How can a small helical protein hold on to a site made largely of loops, where acidic side chains and exposed backbone lie among a few aromatic rings? Polar groups are comfortable in water, so a binder that covers them has to replace what the water provides. The site belongs to eukaryotic translation initiation factor 1A from Microsporidia, and the starting design is a 77-residue minibinder.

Target sequence: MGGRRRNKQNVDRPLTFADGKETVYGQIVAPLGQGQFTVNCSDSVTRIAKIRGSLYKTVWIGPNDIVLLSLREGNPNRADIELKYMPKEIKILKDNDYIEDTFTSGDPNGVKIDFDQI

Starting binder: SPGGMSPEELIAALREIMANLEMPESVRYFLNIATRALERGDGSVAKALEILRRALRRHPDLPQEVKDALRAVIAAQ

The predicted pose of the binder on its target:
């Protein structure tokens, strides 16, 4: 029984895609406490997101995890974490160009450098 | 102006494209995030154009009318 609660997401589940309007993808930057996180989102916005209560006891969410976010109507800088993607799902999202490596890899070549300011 | 469309004009153009043309959900995703980038007030038109160019590059088999509409928006800049 050990470990099943923390990793008890359905690994054969259908892949859930963001629509770019009500939902976006995000990469966890840092925990803020009380189930909240700073998240860099696929629409280039950094948000504060809260893990939904249904996830709170079923998955562990930490830095660099890829998540699906639902955006709050009326406050686009806040969001709710709907699910955490598994490695196989992340590969599918990347292979189909839904997300880029810029927020999942930490690749120095993916970091934007503004040469006009140098 | 020689600077092309304002952010508001770009948003209206993207919404018109999405409302009038059929396209894959993956392309609609890119148009939606470009629209959100423009709506933030400080959103860069350059960032929105980069998103549109990425959509065109990643989806070469798009219907011609969708490609022509996106290229027209990009060229207006």
């Amino acid at each position: 029984m050990g470990g099943r609660r923390r990793n008890k997401q359905n690994v054969d589940r259908p892949l859930t895609f963001a629509d770019g309007k009500e939902t976006v993808y995000g990469q966890i930057v840092a925990p803020l406490g009380q189930g909240q996180f700073t998240v860099n989102c696929s629409d280039s916005v950094t948000r504060i997101a809260k893990i939904r209560g249904s996830l709170y006891k079923t998955v562990w969410i930490g830095p660099n995890d890829i998540v699906l976010l639902s955006l709050r109507e009326g406050n686009p800088n806040r969001a709710d974490i709907e699910l955490k993607y598994m490695p196989k799902e992340i590969k599918i999202l990347k292979d189909n160009d839904y997300i880029e490596d810029t927020f999942t890899s930490g690749d120095p070549n993916g970091v934007k450098i503004d040469f006009d300011q140098i | 102006s020689p600077g092309g469309m304002s952010p508001e004009e770009l948003i209206a153009a993207l919404r018109e494209i999405m409302a009038n043309l059929e396209m894959p959900e993956s392309v609609r995703y890119f148009l939606n995030i470009a629209t959100r980038a423009l709506e933030r007030g400080d959103g860069s038109v350059a960032k929105a154009l980069e998103i549109l160019r990425r959509a065109l590059r990643r989806h070469p088999d798009l219907p011609q009318e969708v490609k022509d509409a996106l290229r027209a928006v990009i060229a207006a800049q």

Nothing here is measured in a lab: the structures are computer predictions, and each effect is judged from the modelled interface. Every mutation is made in the binder and compared with the working design, the best variant up to that round.

What happens on changing Ser26 to Val, where the serine, in the binder's second helix, rests against target Tyr98? The variant is predicted to bind more tightly and becomes the working design. Val26 touches target Asp97 and Tyr98 and makes a backbone hydrogen bond to the latter, while binder His59 gains a hydrogen bond to Asp97. A small nonpolar side chain probably suits the neighbouring ring better than a hydroxyl does.

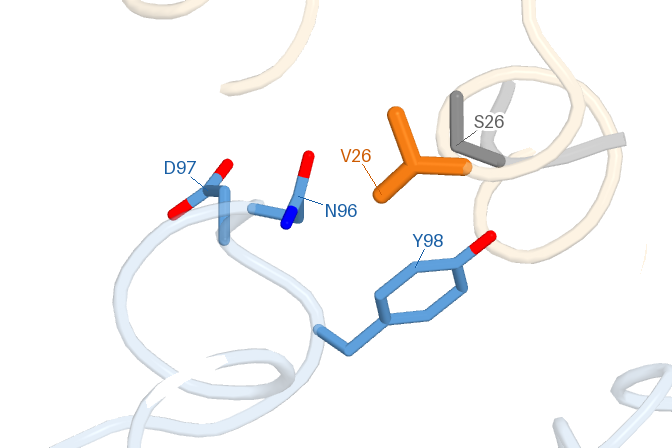
Ser26 to Val, with the old side chain in gray, the new one in orange, and target Asn96, Asp97 and Tyr98 in blue. Each close-up shows one of several predicted models, with close polar atoms joined by dashes; the description keeps to bonds found in a majority of the models.

Next door, binder Glu25 only grazes target Tyr98, so what comes of Glu25 to His? The calculation favors it, and it is kept. His25 lies against Tyr98 and hydrogen-bonds to it, although binder Phe30 loses contact with that ring. Histidine offers a flat face and polar nitrogens together, and shedding a negative charge near an acidic site may also help.

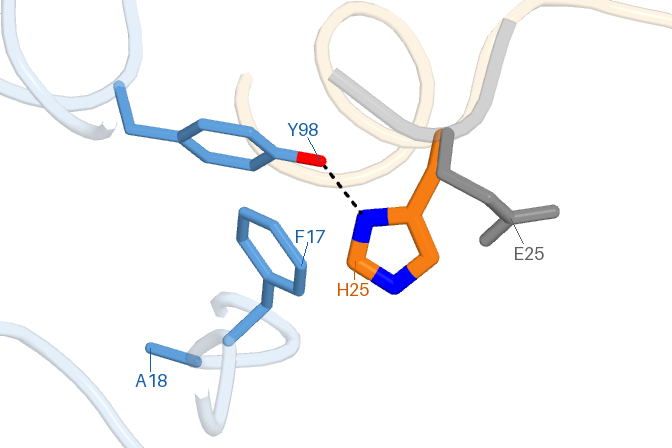
Glu25 to His, near target Phe17, Ala18 and Tyr98.

How does His25 to Ser fare, given the histidine's packing and hydrogen bond with target Tyr98? This variant is predicted to bind more weakly, so His25 stays. Serine hardly reaches Tyr98. It can form hydrogen bonds, but is probably too short to make this one.

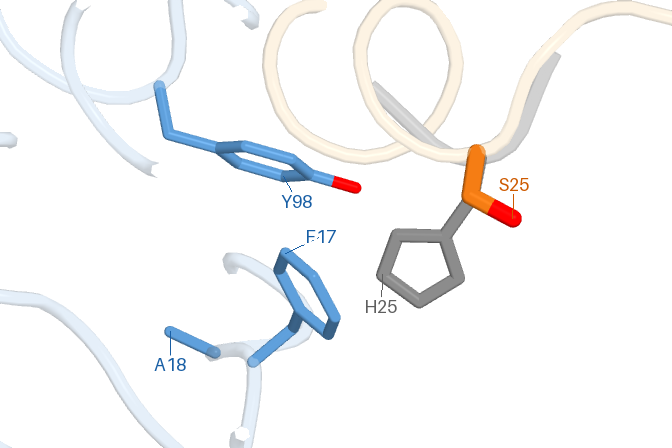
His25 to Ser, with target Phe17, Ala18 and Tyr98.

Binder His59 sits in a loop, touching target Asp97 and hydrogen-bonding to it. What does His59 to Glu do? It is disfavored by the calculation and set aside. The glutamate puts its carboxylate close to that of Asp97, and repulsion between them is the likely cost.

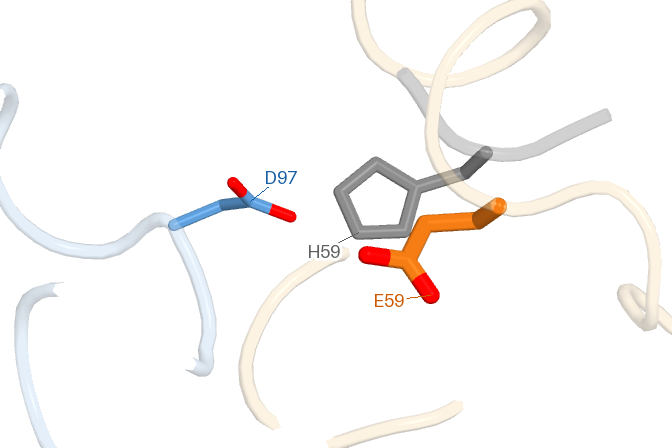
His59 to Glu, beside target Asp97.

From the second helix, binder Tyr29 contacts target Ala18, Asp19, Gly20, Tyr25 and Tyr98 and hydrogen-bonds to Ser42. What follows from Tyr29 to Val? By the model, the variant is far less likely to bind, and Tyr29 remains. No reliable placement on the target emerges. Presumably a short, branched side chain cannot span the surfaces that the ring and its hydroxyl connect.

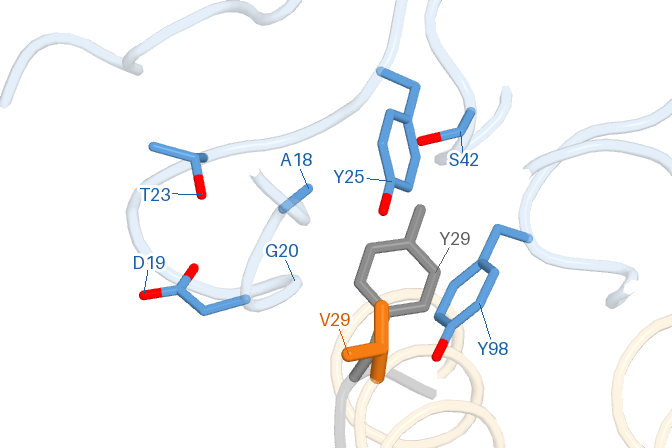
Tyr29 to Val, among target residues including Ala18, Tyr25, Ser42 and Tyr98.

And Tyr29 to Gln, which offers a polar amide to those same target neighbours? Predicted binding is again far weaker, and the tyrosine is retained. The modelled complex is too uncertain to give contacts. Hydrogen-bonding ability alone seems a poor substitute for a broad, rigid ring.

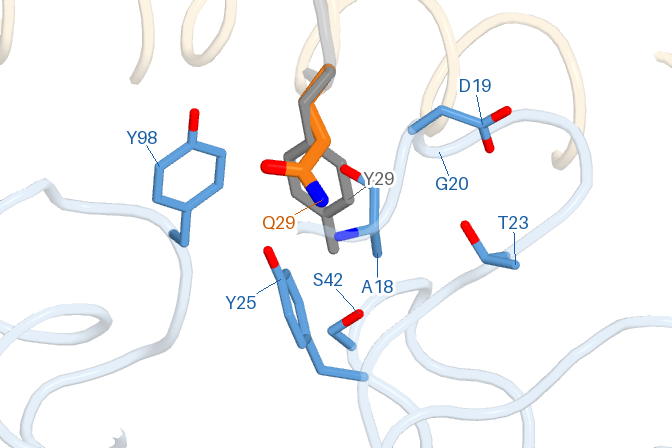
Tyr29 to Gln, overlaid on the earlier design's pose, with target residues including Tyr25, Ser42 and Tyr98.

What does His25 to Ile do to the binder position that pairs with target Tyr98? The calculation disfavors it, leaving the working design as it is. Ile25 lies against target Phe17, Ala18 and Asp19 instead. Binder Arg36 also loses its packing with target Leu71, as does binder His59 with target Asp97. The new contacts apparently do not repay the loss of the Tyr98 pairing.

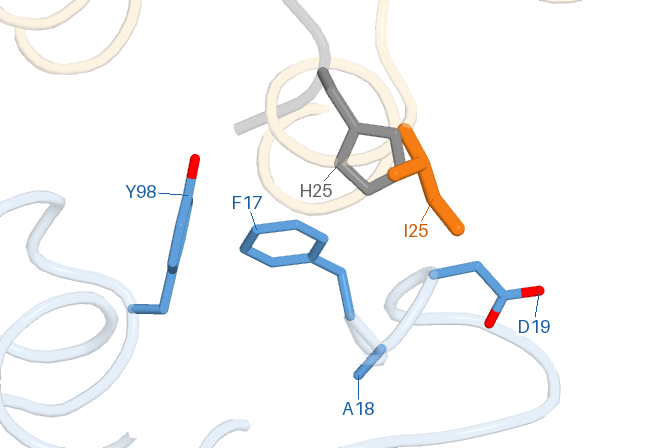
His25 to Ile, near target Phe17, Ala18, Asp19 and Tyr98.

Binder Ile33, a helical turn beyond Tyr29, sits against target Gly20 and Asp43. How does Ile33 to Trp turn out? It is strongly disfavored by the calculation and is dropped. The model cannot place this binder with confidence. A glycine lets a helix approach closely, and there may be no room above it for an indole.

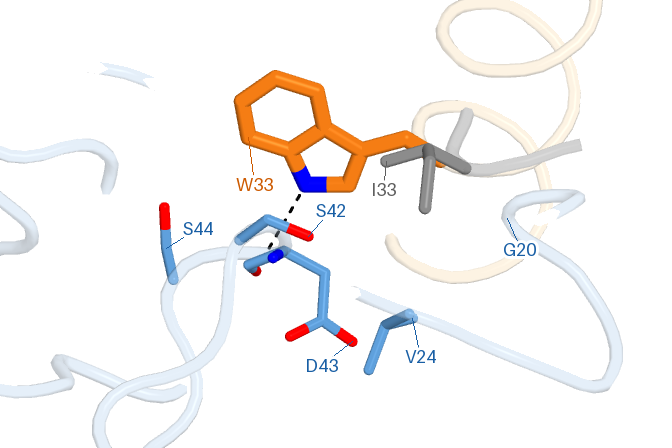
Ile33 to Trp, with target Gly20, Val24, Ser42, Asp43 and Ser44.

What of His25 to Met, which trades the ring touching target Tyr98 for a flexible chain? The model rates it less likely to bind, so histidine is kept. Met25 touches target Phe17 in place of Tyr98, and binder His59 stops packing against target Asp97. As with isoleucine, nonpolar contact nearby seems worth less than the histidine's specific fit.

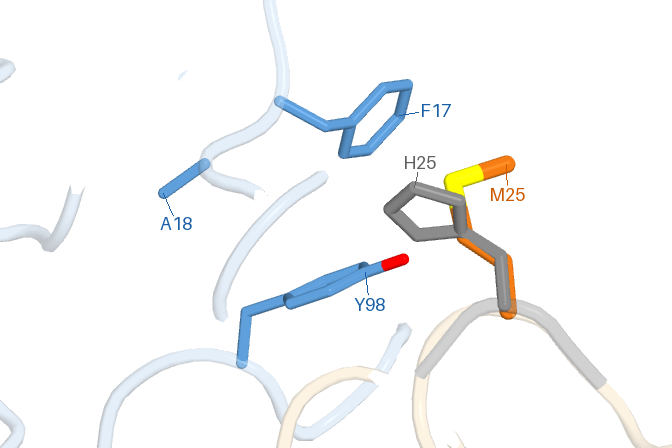
His25 to Met, alongside target Phe17, Ala18 and Tyr98.

Toward the end of the second helix, binder Arg40 touches target Val45 and hydrogen-bonds to the backbone of Asp43. What is the effect of Arg40 to Ala? Predicted binding is about the same, and the working design keeps Arg40. Alanine makes no lasting contact, but binder Lys47 picks up a hydrogen bond to the Asp43 backbone and binder Phe30 meets target Tyr98, which may compensate.

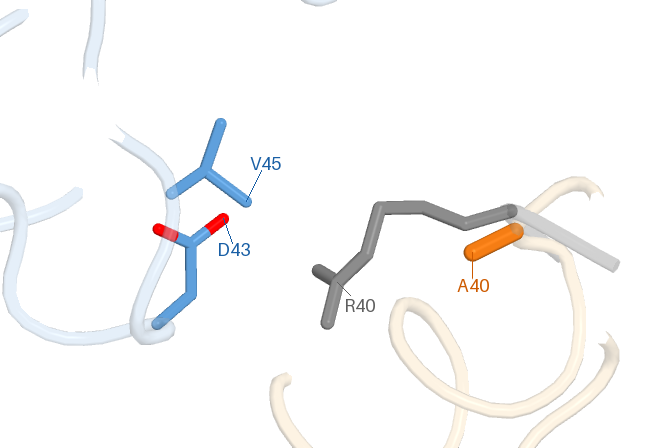
Arg40 to Ala, near target Asp43 and Val45.

How does Tyr29 to Ile behave, replacing the side chain that links the target's Ala18 to Gly20 loop with Tyr25, Ser42 and Tyr98? It is predicted to bind far more weakly and is not adopted. No trustworthy arrangement of the complex results. Hydrophobicity without the tyrosine's shape and hydroxyl appears insufficient.

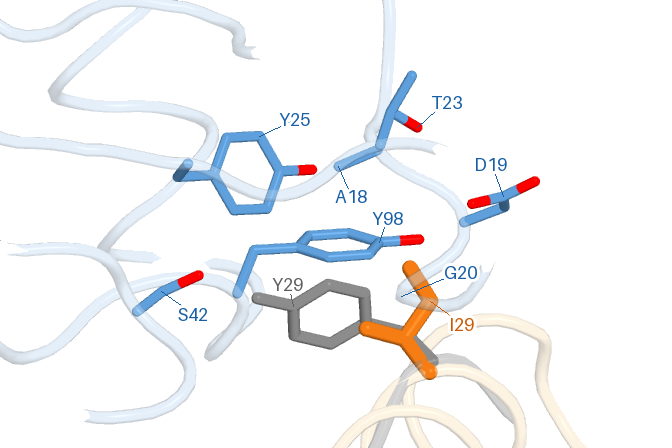
Tyr29 to Ile, overlaid on the earlier design's pose, with target residues including Gly20, Tyr25 and Ser42.

With His25 to Trp, a larger ring replaces the one bonded to target Tyr98. What is the result? The calculation disfavors it heavily, and His25 stays. The binder's position becomes uncertain, so contacts cannot explain the outcome, though the indole may simply be too bulky.

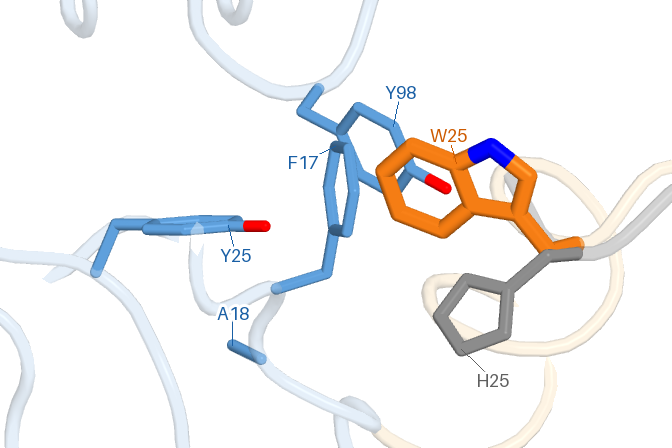
His25 to Trp, overlaid on the earlier design's pose, with target Phe17, Ala18, Tyr25 and Tyr98.

Binder Phe30, also in the second helix, leans on target Asp97. Where does Phe30 to Lys lead? By the model, this variant is more likely to bind, and it becomes the working design. Lys30 still touches Asp97 and adds both a salt bridge and a hydrogen bond to its backbone, while binder His59 loses its packing there. An ammonium group is plausibly a better partner for a carboxylate than a phenyl ring is.

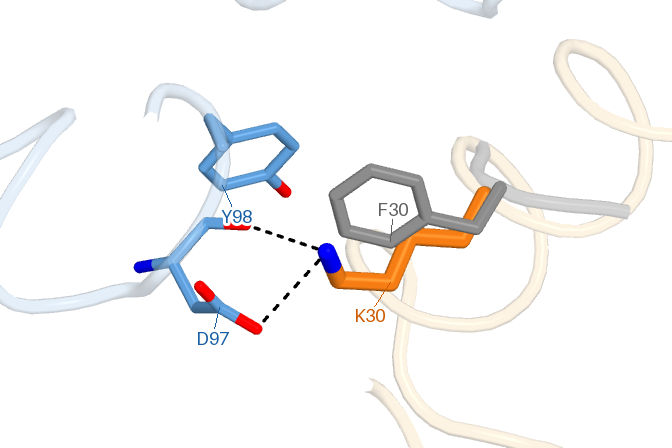
Phe30 to Lys, beside target Asp97 and Tyr98.

With Lys30 in place, and binder Tyr29 still spanning the target from Ala18 across to Ser42 and Tyr98, what does Tyr29 to Ile do in this round? Predicted binding is far weaker once more, so Tyr29 stays. This time a pose is available, in which Ile29 reaches only target Ala18 and Tyr98. Binder His25 loses its packing with Tyr98, Val26 its backbone hydrogen bond there, and Arg36 its salt bridge to target Asp43. Binder Ile33 and Lys47 newly touch target Ser42 and Ser44, respectively. Such scattered changes suggest that the tyrosine seats the whole helix.

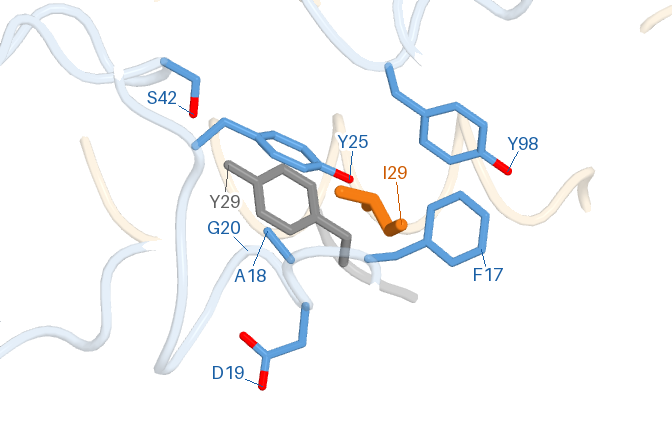
Tyr29 to Ile, among target residues including Ala18, Tyr25, Ser42 and Tyr98.

What happens with Ile33 to Ser, which shrinks the side chain covering target Gly20 and Asp43? The variant is predicted to bind more weakly, and Ile33 is retained. Ser33 makes a backbone-to-backbone hydrogen bond with Gly20, and binder Lys47 touches target Ser44, but binder Arg40 loses its hydrogen bond and salt bridge to Asp43. Isoleucine probably fills a space that serine leaves empty and tryptophan overfills.

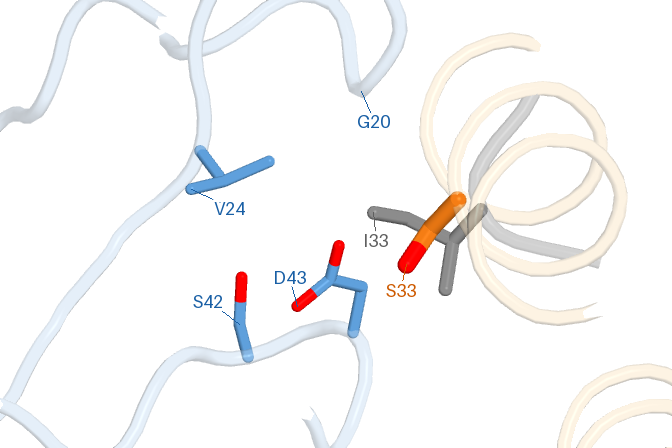
Ile33 to Ser, with target Gly20, Val24, Ser42 and Asp43.

Binder Arg36, in the second helix, hydrogen-bonds to the backbone of target Lys21 and forms a salt bridge with Asp43, close to the target's positive Arg47. How does Arg36 to Asn compare? The calculation has no clear preference, so Arg36 remains. Asn36 hydrogen-bonds to the target backbone at Gly20 and Lys21. Binder Val26 gains contact with target Asp97, while binder Arg40 loses its bond to the Asp43 backbone and comes near Arg47. Gains and losses may roughly cancel.

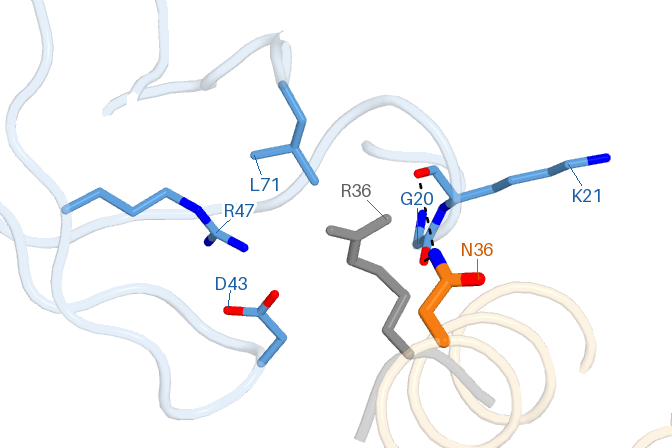
Arg36 to Asn, near target Gly20, Lys21, Asp43, Arg47 and Leu71.

On the same helix, binder Asn32 hydrogen-bonds to the backbone of target Asp19 and touches Gly20 and Lys21. What comes of Asn32 to Trp? The model finds it much less likely to bind, and it is discarded. Trp32 touches only Gly20, binder Arg36 loses its bond to the Lys21 backbone, and binder Arg40 loses its salt bridge with target Asp43. The large ring probably disturbs a close polar fit along this loop.

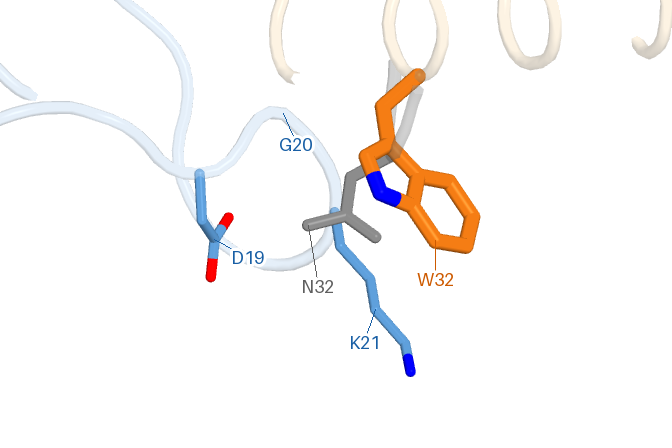
Asn32 to Trp, beside target Asp19, Gly20 and Lys21.

What does His59 to Ala do, removing the binder loop's hydrogen bond to target Asp97? Predicted binding is essentially unchanged, and His59 stays. Alanine has no persistent contact with the target, while binder Arg54, in the third helix, gains packing against Asp97. The hydrogen bond seems dispensable here, which supports repulsion as the trouble with glutamate.

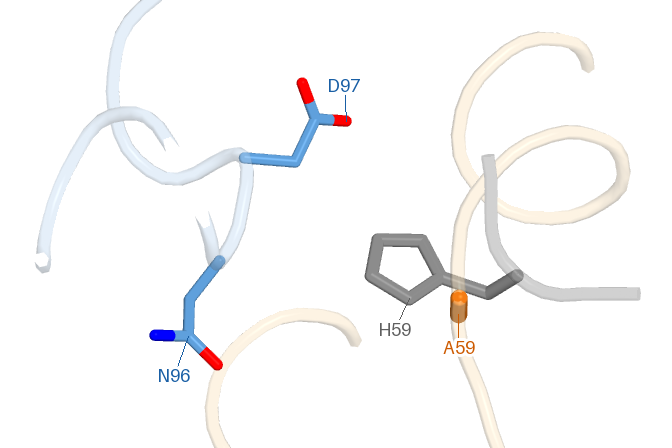
His59 to Ala, near target Asn96 and Asp97.

The best design overall combines Ser26 to Val, Glu25 to His and Phe30 to Lys. It is predicted to bind far more tightly than the start, and its interface is modelled with confidence.

Final binder: SPGGMSPEELIAALREIMANLEMPHVVRYKLNIATRALERGDGSVAKALEILRRALRRHPDLPQEVKDALRAVIAAQ

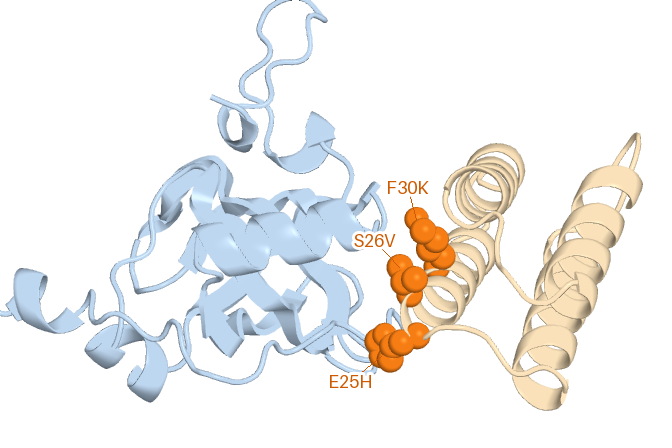
The whole final complex, with the target in pale blue, the binder in pale orange, and the side chains that differ from the start as orange spheres.

The predictions favor a helix anchored by tyrosine at binder position 29, with its ring against the target's Ala18 to Gly20 loop, Tyr25 and Tyr98, and a hydrogen bond to Ser42. Beside it, they favor a compact polar side chain such as Asn32 to bond with the target's loop backbone, and a medium-sized nonpolar one such as Ile33 over target Gly20. Target Tyr98 is best served, among the variants tried, by binder His25 and Val26. Positive charge suits the acidic patch, where binder Lys30, Arg54 and Arg58 pair with target Asp97 and Arg54 also with Glu100, although those two arginines are untested. Binder positions 36, 40 and 59 each tolerate a smaller neutral residue.

The predictions disfavor trading away the ring at binder position 29, placing tryptophan at 25, 32 or 33, shrinking 25 or 33 to serine, using a nonpolar chain in place of His25, and bringing a negative charge up to target Asp97.